# Designing a nanobody against cytochrome C

The target is cytochrome C from Rhodocyclales: MRKIAIVIGMLAFASLAQGADAGSPQTNYMLHCSGCHGVDGSGSPGAGIPTMVNTLGHFLRVSGGRDFLVQVPGTSQSALPNGAVAELLNWILGKFSPTEIPPGSSPYSEQEVARLRNQPLDDVPAFRAEIVGRLKGIGIVIE

The starting nanobody, numbered sequentially along its chain: QVQLQESGGGLVQPGGSLRLSCAASGTDVSLNPMGWYRQAPGKERELVASIFSDGDTKYAESVEGRFTISRDNVKNTLYLQMNSLKPEDTAMYYCRDIRKKSWGQGTQVTVSS

Co-folded model of the target and the binder:
């Protein structure tokens, strides 16, 4: 009886160590993103933080848009490992902008995130303006 | 540190052609969105042409059909072929890694009758 309880206790300690580092995409969004983008993804447009709601998936339609979502400082400079960033971006797109995702779009992968995070984005407004301009060229107007 | 060296400008008559070059270091022209900008006296800098890593290009309406942006990934060099030049194309021309705030010194293009 007591020997079995000790073994269960040791297994429970091992089990407790396994879940803390990965974090769910929802938990990682709340910890790393929601402070600026809000729990509902609405952003703070008056403070220069655009909404993601019904908008973000459009970025996947034009050259540079997919790269931009990884390279923005909030994403690229987070403490999250690359696999967690990929899962987080896929979750954000499905959560806040599912109807705007182009048919046949691939989910982000760890390898793609790793490659893109090595290319720092110093002039976020200038790069975003290129993407917004390309979207306007295909009839999609966003702010 | 991105460094950009523009060259190939000069004086040309209307209808003439020039090819601008931009030797880049500290950025890879095959991996980063690159662009040509121009600034005429008394005007703001404007985008002339851009090329993204996938080869997608965009041109200002005023130059579409006359100018061609290209790159040589081996030489890490960006080009702007300018044909059918007009006096309105007179400006200082700059290349840029669009992700970065740095600018080169520019190269002057003057189109005069």
């Amino acid at each position: 009886m007591r020997k079995i309880a000790i073994v269960i206790g040791m297994l429970a300690f091992a089990s407790l160590a396994q879940g803390a580092d990965a974090g769910s995409p929802q938990t990682n969004y709340m910890l790393h993103c929601s402070g600026c983008h809000g729990v509902d993804g609405s952003g703070s447009p008056g403070a220069g933080i655009p909404t993601m709601v019904n908008t973000l998936g459009h970025f996947l339609r034009v050259s540079g848009g997919r790269d931009f979502l990884v390279q923005v400082p909030g994403t690229s400079q987070s403490a999250l490992p690359n696999g967690a960033v990929a899962e987080l971006l896929n979750w954000i797109l499905g959560k806040f902008s599912p109807t705007e995702i182009p048919p046949g779009s691939s989910p982000y992968s760890e390898q793609e995130v790793a490659r893109l995070r090595n290319q720092p984005l110093d002039d976020v407004p200038a790069f975003r303006a290129e993407i917004v301009g390309r979207l306007k060229g295909i009839g999609i107007v966003i702010e | 540190q991105v460094q950009l060296q523009e060259s190939g400008g000069g004086l040309v008559q209307p209808g003439g052609s020039l090819r601008l070059s931009c030797a880049a270091s500290g950025t890879d022209v095959s991996l980063n969105p690159m662009g040509w900008y121009r600034q005429a006296p008394g005007k703001e800098r404007e985008l002339v042409a851009s090329i993204f890593s996938d080869g997608d290009t965009k041109y200002a309406e005023s130059v579409e059909g006359r100018f061609t942006i290209s790159r040589d990934n081996v030489k890490n060099t960006l080009y702007l072929q300018m044909n059918s030049l007009k006096p309105e194309d007179t400006a200082m021309y700059y290349c840029r890694d669009i992700r970065k705030k740095s600018w080169g010194q520019g190269t002057q293009v003057t189109v005069s009758s």

All structures and outcomes here are computed by a model, and none has been checked by experiment.

## Variant 1: position 53

Changing S to N at position 53, in the binder's CDR2, makes no appreciable difference in silico. The model cannot place the starting design on the target with confidence, and the longer amide side chain finds no consistent partner there. The starting design remains the reference, the best design so far.

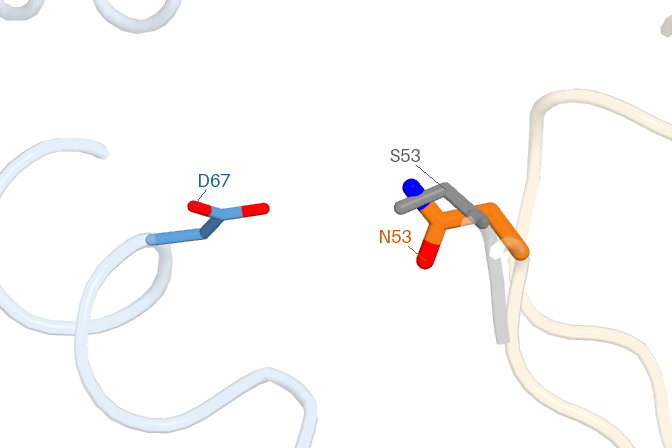
S to N at position 53 near the target's D67, with the old side chain in gray, the new one in orange and target residues in blue. The close-ups each come from a single predicted structure, whose polar contacts are dashed; the discussion ignores those that don't recur across predictions.

## Variant 2: position 58

With K to L at position 58, also in CDR2, the variant outperforms the reference in silico. Where there was no reliable pose, L58 now rests against G133 and R134 on a target helix. Glycine leaves room for a nonpolar group to lie close, and removing lysine's charge may avoid repulsion from the arginine. This variant becomes the reference.

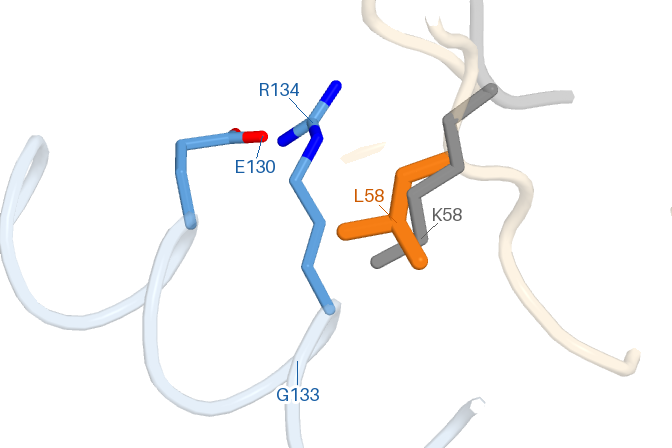
K to L at position 58, with the target's E130, G133 and R134.

## Variant 3: position 100

The predicted effect of K to R at position 100, in CDR3, is positive. The lysine lies against the target's D122 and forms a salt bridge with it. Arginine keeps the bridge but packs against the target's P120, while the binder's K101 gains a backbone hydrogen bond to D122. The longer, flat-ended side chain may fit this loop more fully. R100 is carried forward.

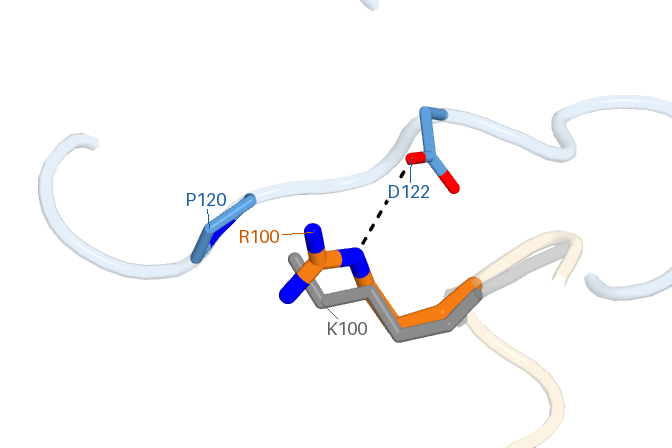
K to R at position 100, with the target's P120 and D122.

## Variant 4: position 52

F to Y at position 52, in CDR2, leaves predicted binding about level. Phenylalanine touches the target's S63, G64, F127, E130 and R134. Tyrosine hydrogen-bonds to the target's D67 but gives up the packing on E130 and R134.

Elsewhere, the binder's D56 gains a hydrogen bond to S63 and its T57 a backbone hydrogen bond to R134, while its I98 leaves F127. Gains and losses seem to cancel, and the reference keeps F52.

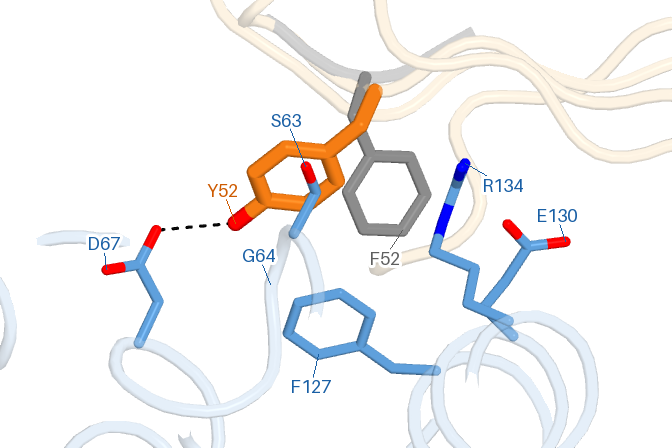
F to Y at position 52, with the target's S63, G64, D67, F127, E130 and R134.

## Variant 5: position 56

D to N at position 56, in CDR2, is predicted to diminish binding. The aspartate sits against the target's S63 and holds R134 through a salt bridge and a backbone hydrogen bond. Asparagine makes only a hydrogen bond to S63. Since the side chains are similar in shape, the lost negative charge is the likely cause. D56 stays.

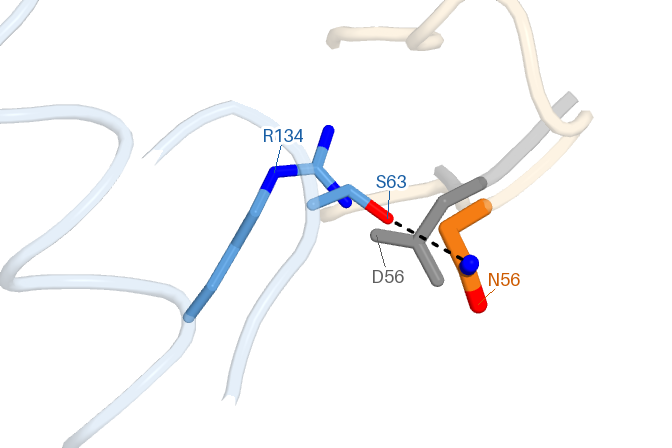
D to N at position 56, with the target's S63 and R134.

## Variant 6: position 56

With D to Y at position 56, the variant underperforms by a wide margin in silico. The aspartate's contacts with the target's S63 and R134 give way to a complex the model cannot settle. Like asparagine, tyrosine cannot form the salt bridge, and its bulk may explain the steeper fall. The reference is unchanged.

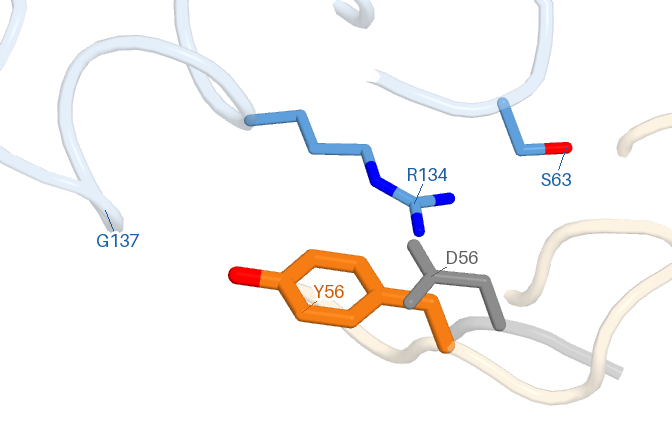
D to Y at position 56, with the target's S63, R134 and G137.

## Variant 7: position 100

For R to Y at position 100, the predicted effect is negative. The ring lies against the target's D122, but arginine's salt bridge to that residue and its contact with P120 are gone. The binder's I98 also loses touch with the target's A126. Packing alone appears to be a poor substitute for charge pairing, so R100 is kept.

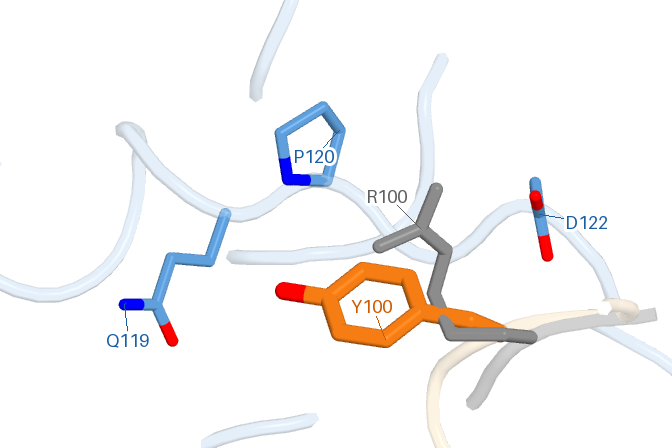
R to Y at position 100, with the target's Q119, P120 and D122.

## Variant 8: position 58

L to F at position 58 is predicted to diminish binding sharply. Leucine fits against the target's G133 and R134, whereas phenylalanine yields no dependable pose. Both are hydrophobic, so the difficulty may be fitting a larger, rigid ring against the helix. The reference holds.

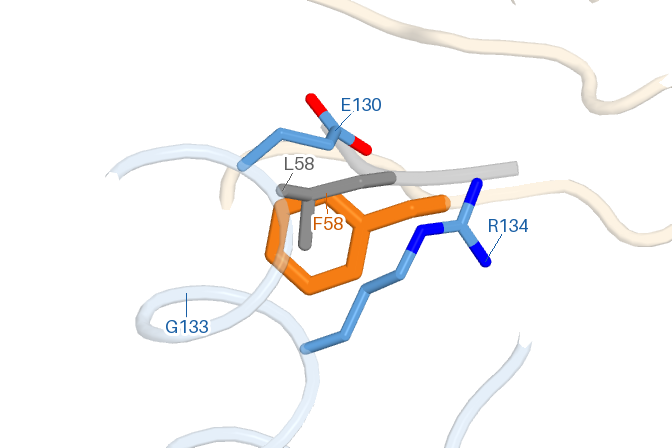
L to F at position 58, with the target's E130, G133 and R134.

## Variant 9: position 58

Y in place of L at position 58 underperforms badly in silico. Leucine's packing on the target's G133 and R134 is again replaced by an uncertain placement of the binder. The hydroxyl could in principle bond to nearby polar groups, but it does not appear to compensate for the ring. L58 stays.

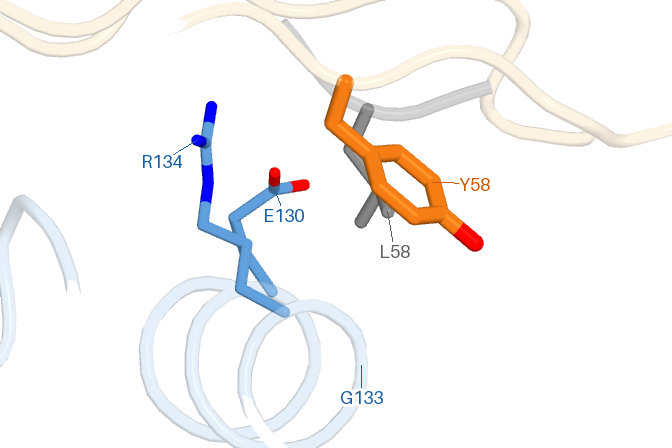
L to Y at position 58, with the target's E130, G133 and R134.

## Variant 10: position 98

I to H at position 98, in CDR3, has a strongly negative predicted effect. Isoleucine nestles against A126, F127 and E130 on the target helix, while histidine leaves the model unsure where the binder sits. A flat, polar ring probably suits this largely nonpolar patch less well than a branched hydrocarbon does. The change is dropped.

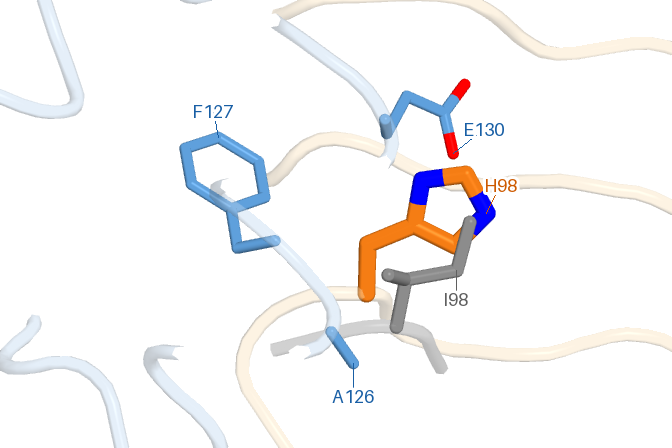
I to H at position 98, with the target's A126, F127 and E130.

## Variant 11: position 100

Changing R to N at position 100 is predicted to diminish binding greatly. Arginine engages the target's P120 and D122, but no trustworthy pose emerges with asparagine. Short and neutral, it offers neither the charge of lysine and arginine nor the broad surface of tyrosine, which may be why it fares so poorly. R100 remains.

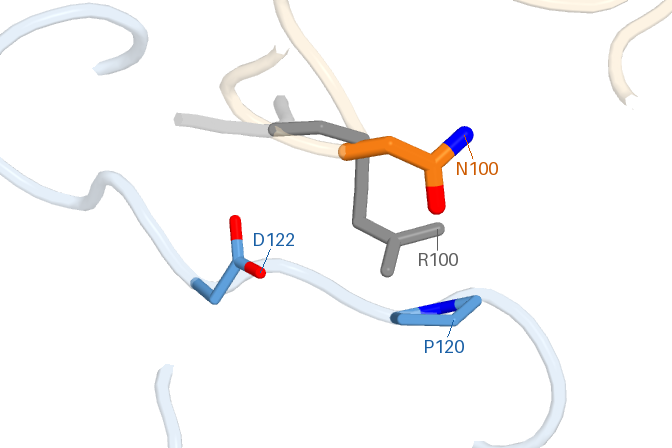
R to N at position 100, with the variant overlaid on the earlier design's pose beside the target's P120 and D122.

## Variant 12: position 58

The variant with L to W at position 58 heavily underperforms the reference in silico. Once more the model cannot dock the binder reliably without leucine against the target's G133 and R134. Tryptophan joins phenylalanine and tyrosine in suggesting that aromatic side chains fit this spot poorly. It is not adopted.

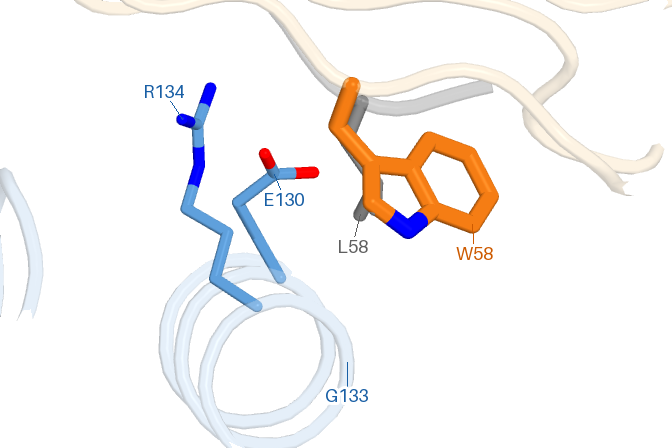
L to W at position 58, with the target's E130, G133 and R134.

## Variant 13: position 58

For L to I at position 58, the predicted effect is strongly negative. Leucine's contact with the target's G133 and R134 gives way to an unresolved pose, although the two residues have the same atoms. Size alone therefore cannot explain this position. Isoleucine branches closer to the backbone, so exact shape probably matters, and the reference keeps leucine.

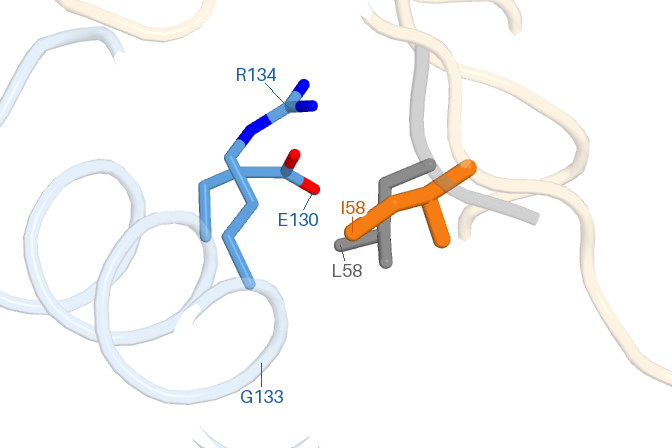
L to I at position 58, with the target's E130, G133 and R134.

## Variant 14: position 52

F to L at position 52 underperforms in silico. Phenylalanine spans the target's S63, G64, F127, E130 and R134, whereas leucine reaches only R134. The binder's D56 also stops packing on S63, and its I98 on F127. An aromatic ring seems necessary to bridge the target's loop and helix here, so F52 stays.

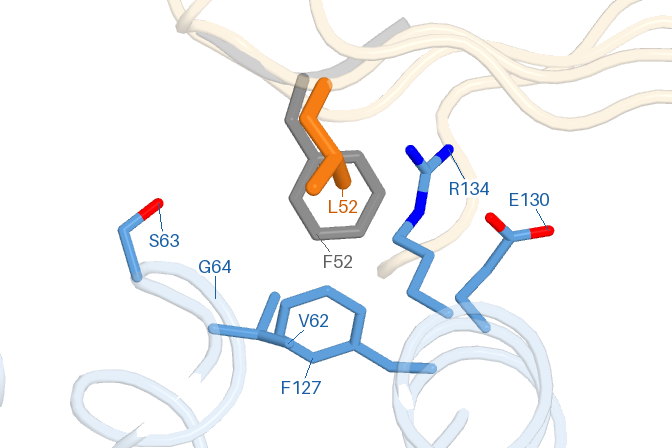
F to L at position 52, with the target's V62, S63, G64, F127, E130 and R134.

## Variant 15: position 33

P to V at position 33, in CDR1, is predicted to diminish binding. Proline touches the target's F127, and valine touches both F127 and E130. The binder's R99 gains a hydrogen bond to the target's Q71, while its I98 comes away from F127. These contacts do not clearly explain the decline, though proline's stiffness may help shape the loop. P33 is retained.

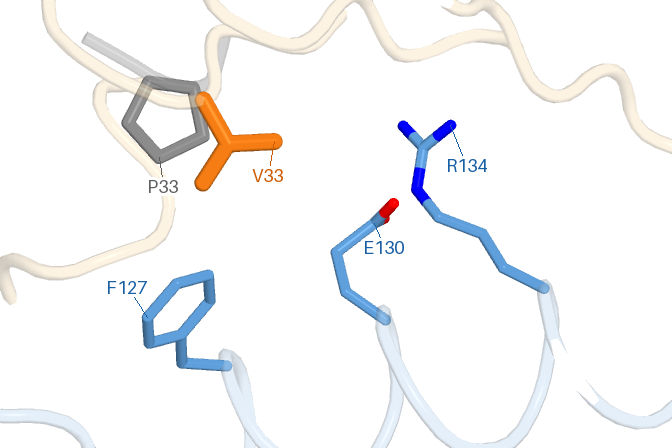
P to V at position 33, with the target's F127, E130 and R134.

## Variant 16: position 96

R to K at position 96, in CDR3, is predicted to boost binding. Both residues form a salt bridge with the target's D123, so the contacts do not account for the gain. Lysine's smaller charged tip may simply fit more easily. Position 100 prefers arginine, which shows that the choice between the two depends on the site. This variant is the new reference.

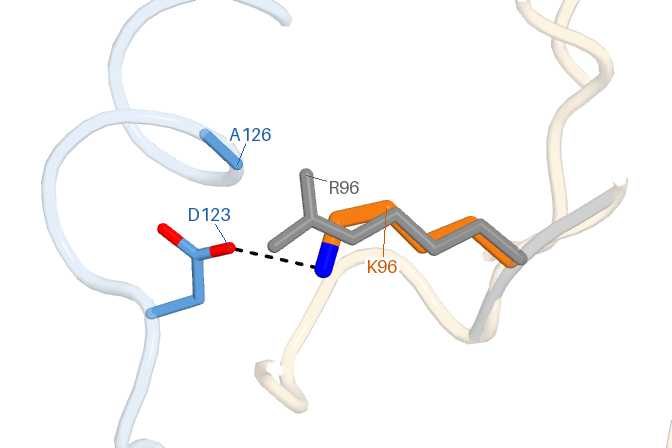
R to K at position 96, with the target's D123 and A126.

## Variant 17: position 98

The predicted effect of I to V at position 98 is roughly neutral. Valine keeps isoleucine's packing against the target's A126, F127 and E130, and the binder's Y37 gains a hydrogen bond to E130. The patch seems to accept either branched, nonpolar side chain, in contrast to histidine. With no clear gain, I98 stays.

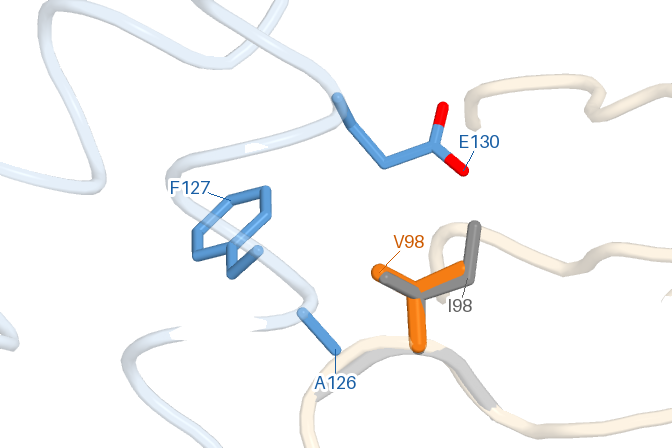
I to V at position 98, with the target's A126, F127 and E130.

## Variant 18: position 52

F to Y at position 52, now tried alongside K96, outperforms the reference in silico. Tyrosine preserves phenylalanine's packing on the target's S63, G64, F127, E130 and R134, and adds a hydrogen bond to E130. The binder's S50 now touches E130, while its D56 and R99 gain hydrogen bonds to the target's S63 and Q71, respectively.

In variant 4, the same change bonded to the target's D67 at the expense of packing. Here the new bond comes without that cost, which plausibly explains the gain. The two backgrounds differ only at position 96, though how that matters is unclear. Y52 is kept.

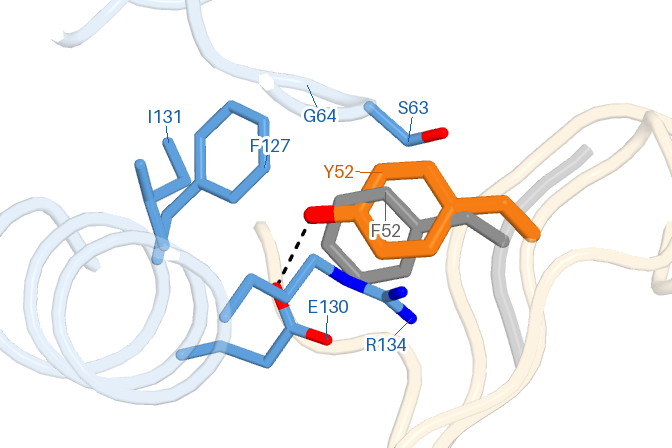
F to Y at position 52, with the target's S63, G64, F127, E130, I131 and R134.

## The final design

Variant 18 is the best design overall, combining Y52, L58, K96 and R100. It far outperforms the starting nanobody in silico, and its interface is predicted with confidence.

Its sequence is: QVQLQESGGGLVQPGGSLRLSCAASGTDVSLNPMGWYRQAPGKERELVASIYSDGDTLYAESVEGRFTISRDNVKNTLYLQMNSLKPEDTAMYYCKDIRRKSWGQGTQVTVSS

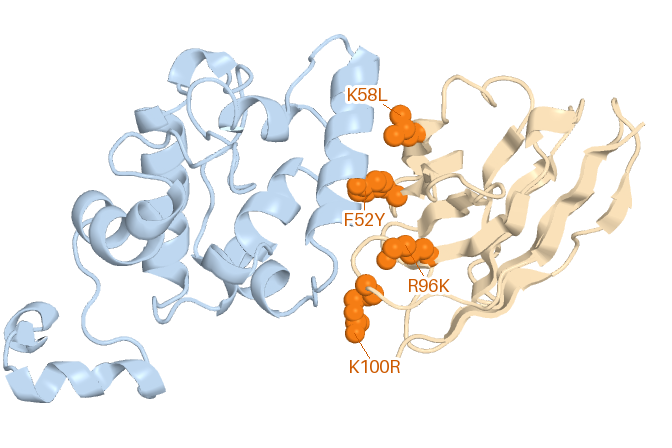
The final complex, with the target in pale blue, the binder in pale orange and the side chains that differ from the start as orange spheres.

## What this target wants from a binder

Along the target's helix from A126 to R134, the predictions favor closely fitted side chains. Binder position 52 wants an aromatic ring reaching from this helix to S63 and G64, ideally a tyrosine that also bonds to E130. Position 58 wants leucine against G133 and R134, and position 98 wants isoleucine or valine against F127 and E130. The binder's L47, S50 and T57 support this face, although none was varied.

The predictions also favor complementary charges: aspartate at binder position 56 for the target's R134, lysine at 96 for D123, and arginine at 100 for D122. The binder's R99 and K101, also unvaried, hold the same acidic loop through backbone hydrogen bonds and packing, and R99 reaches the target's Q71 and Q119 as well.

The model disfavors neutral replacements at binder positions 56 and 100, aromatics, isoleucine or lysine at 58, histidine at 98, leucine at 52 and valine in place of proline at 33.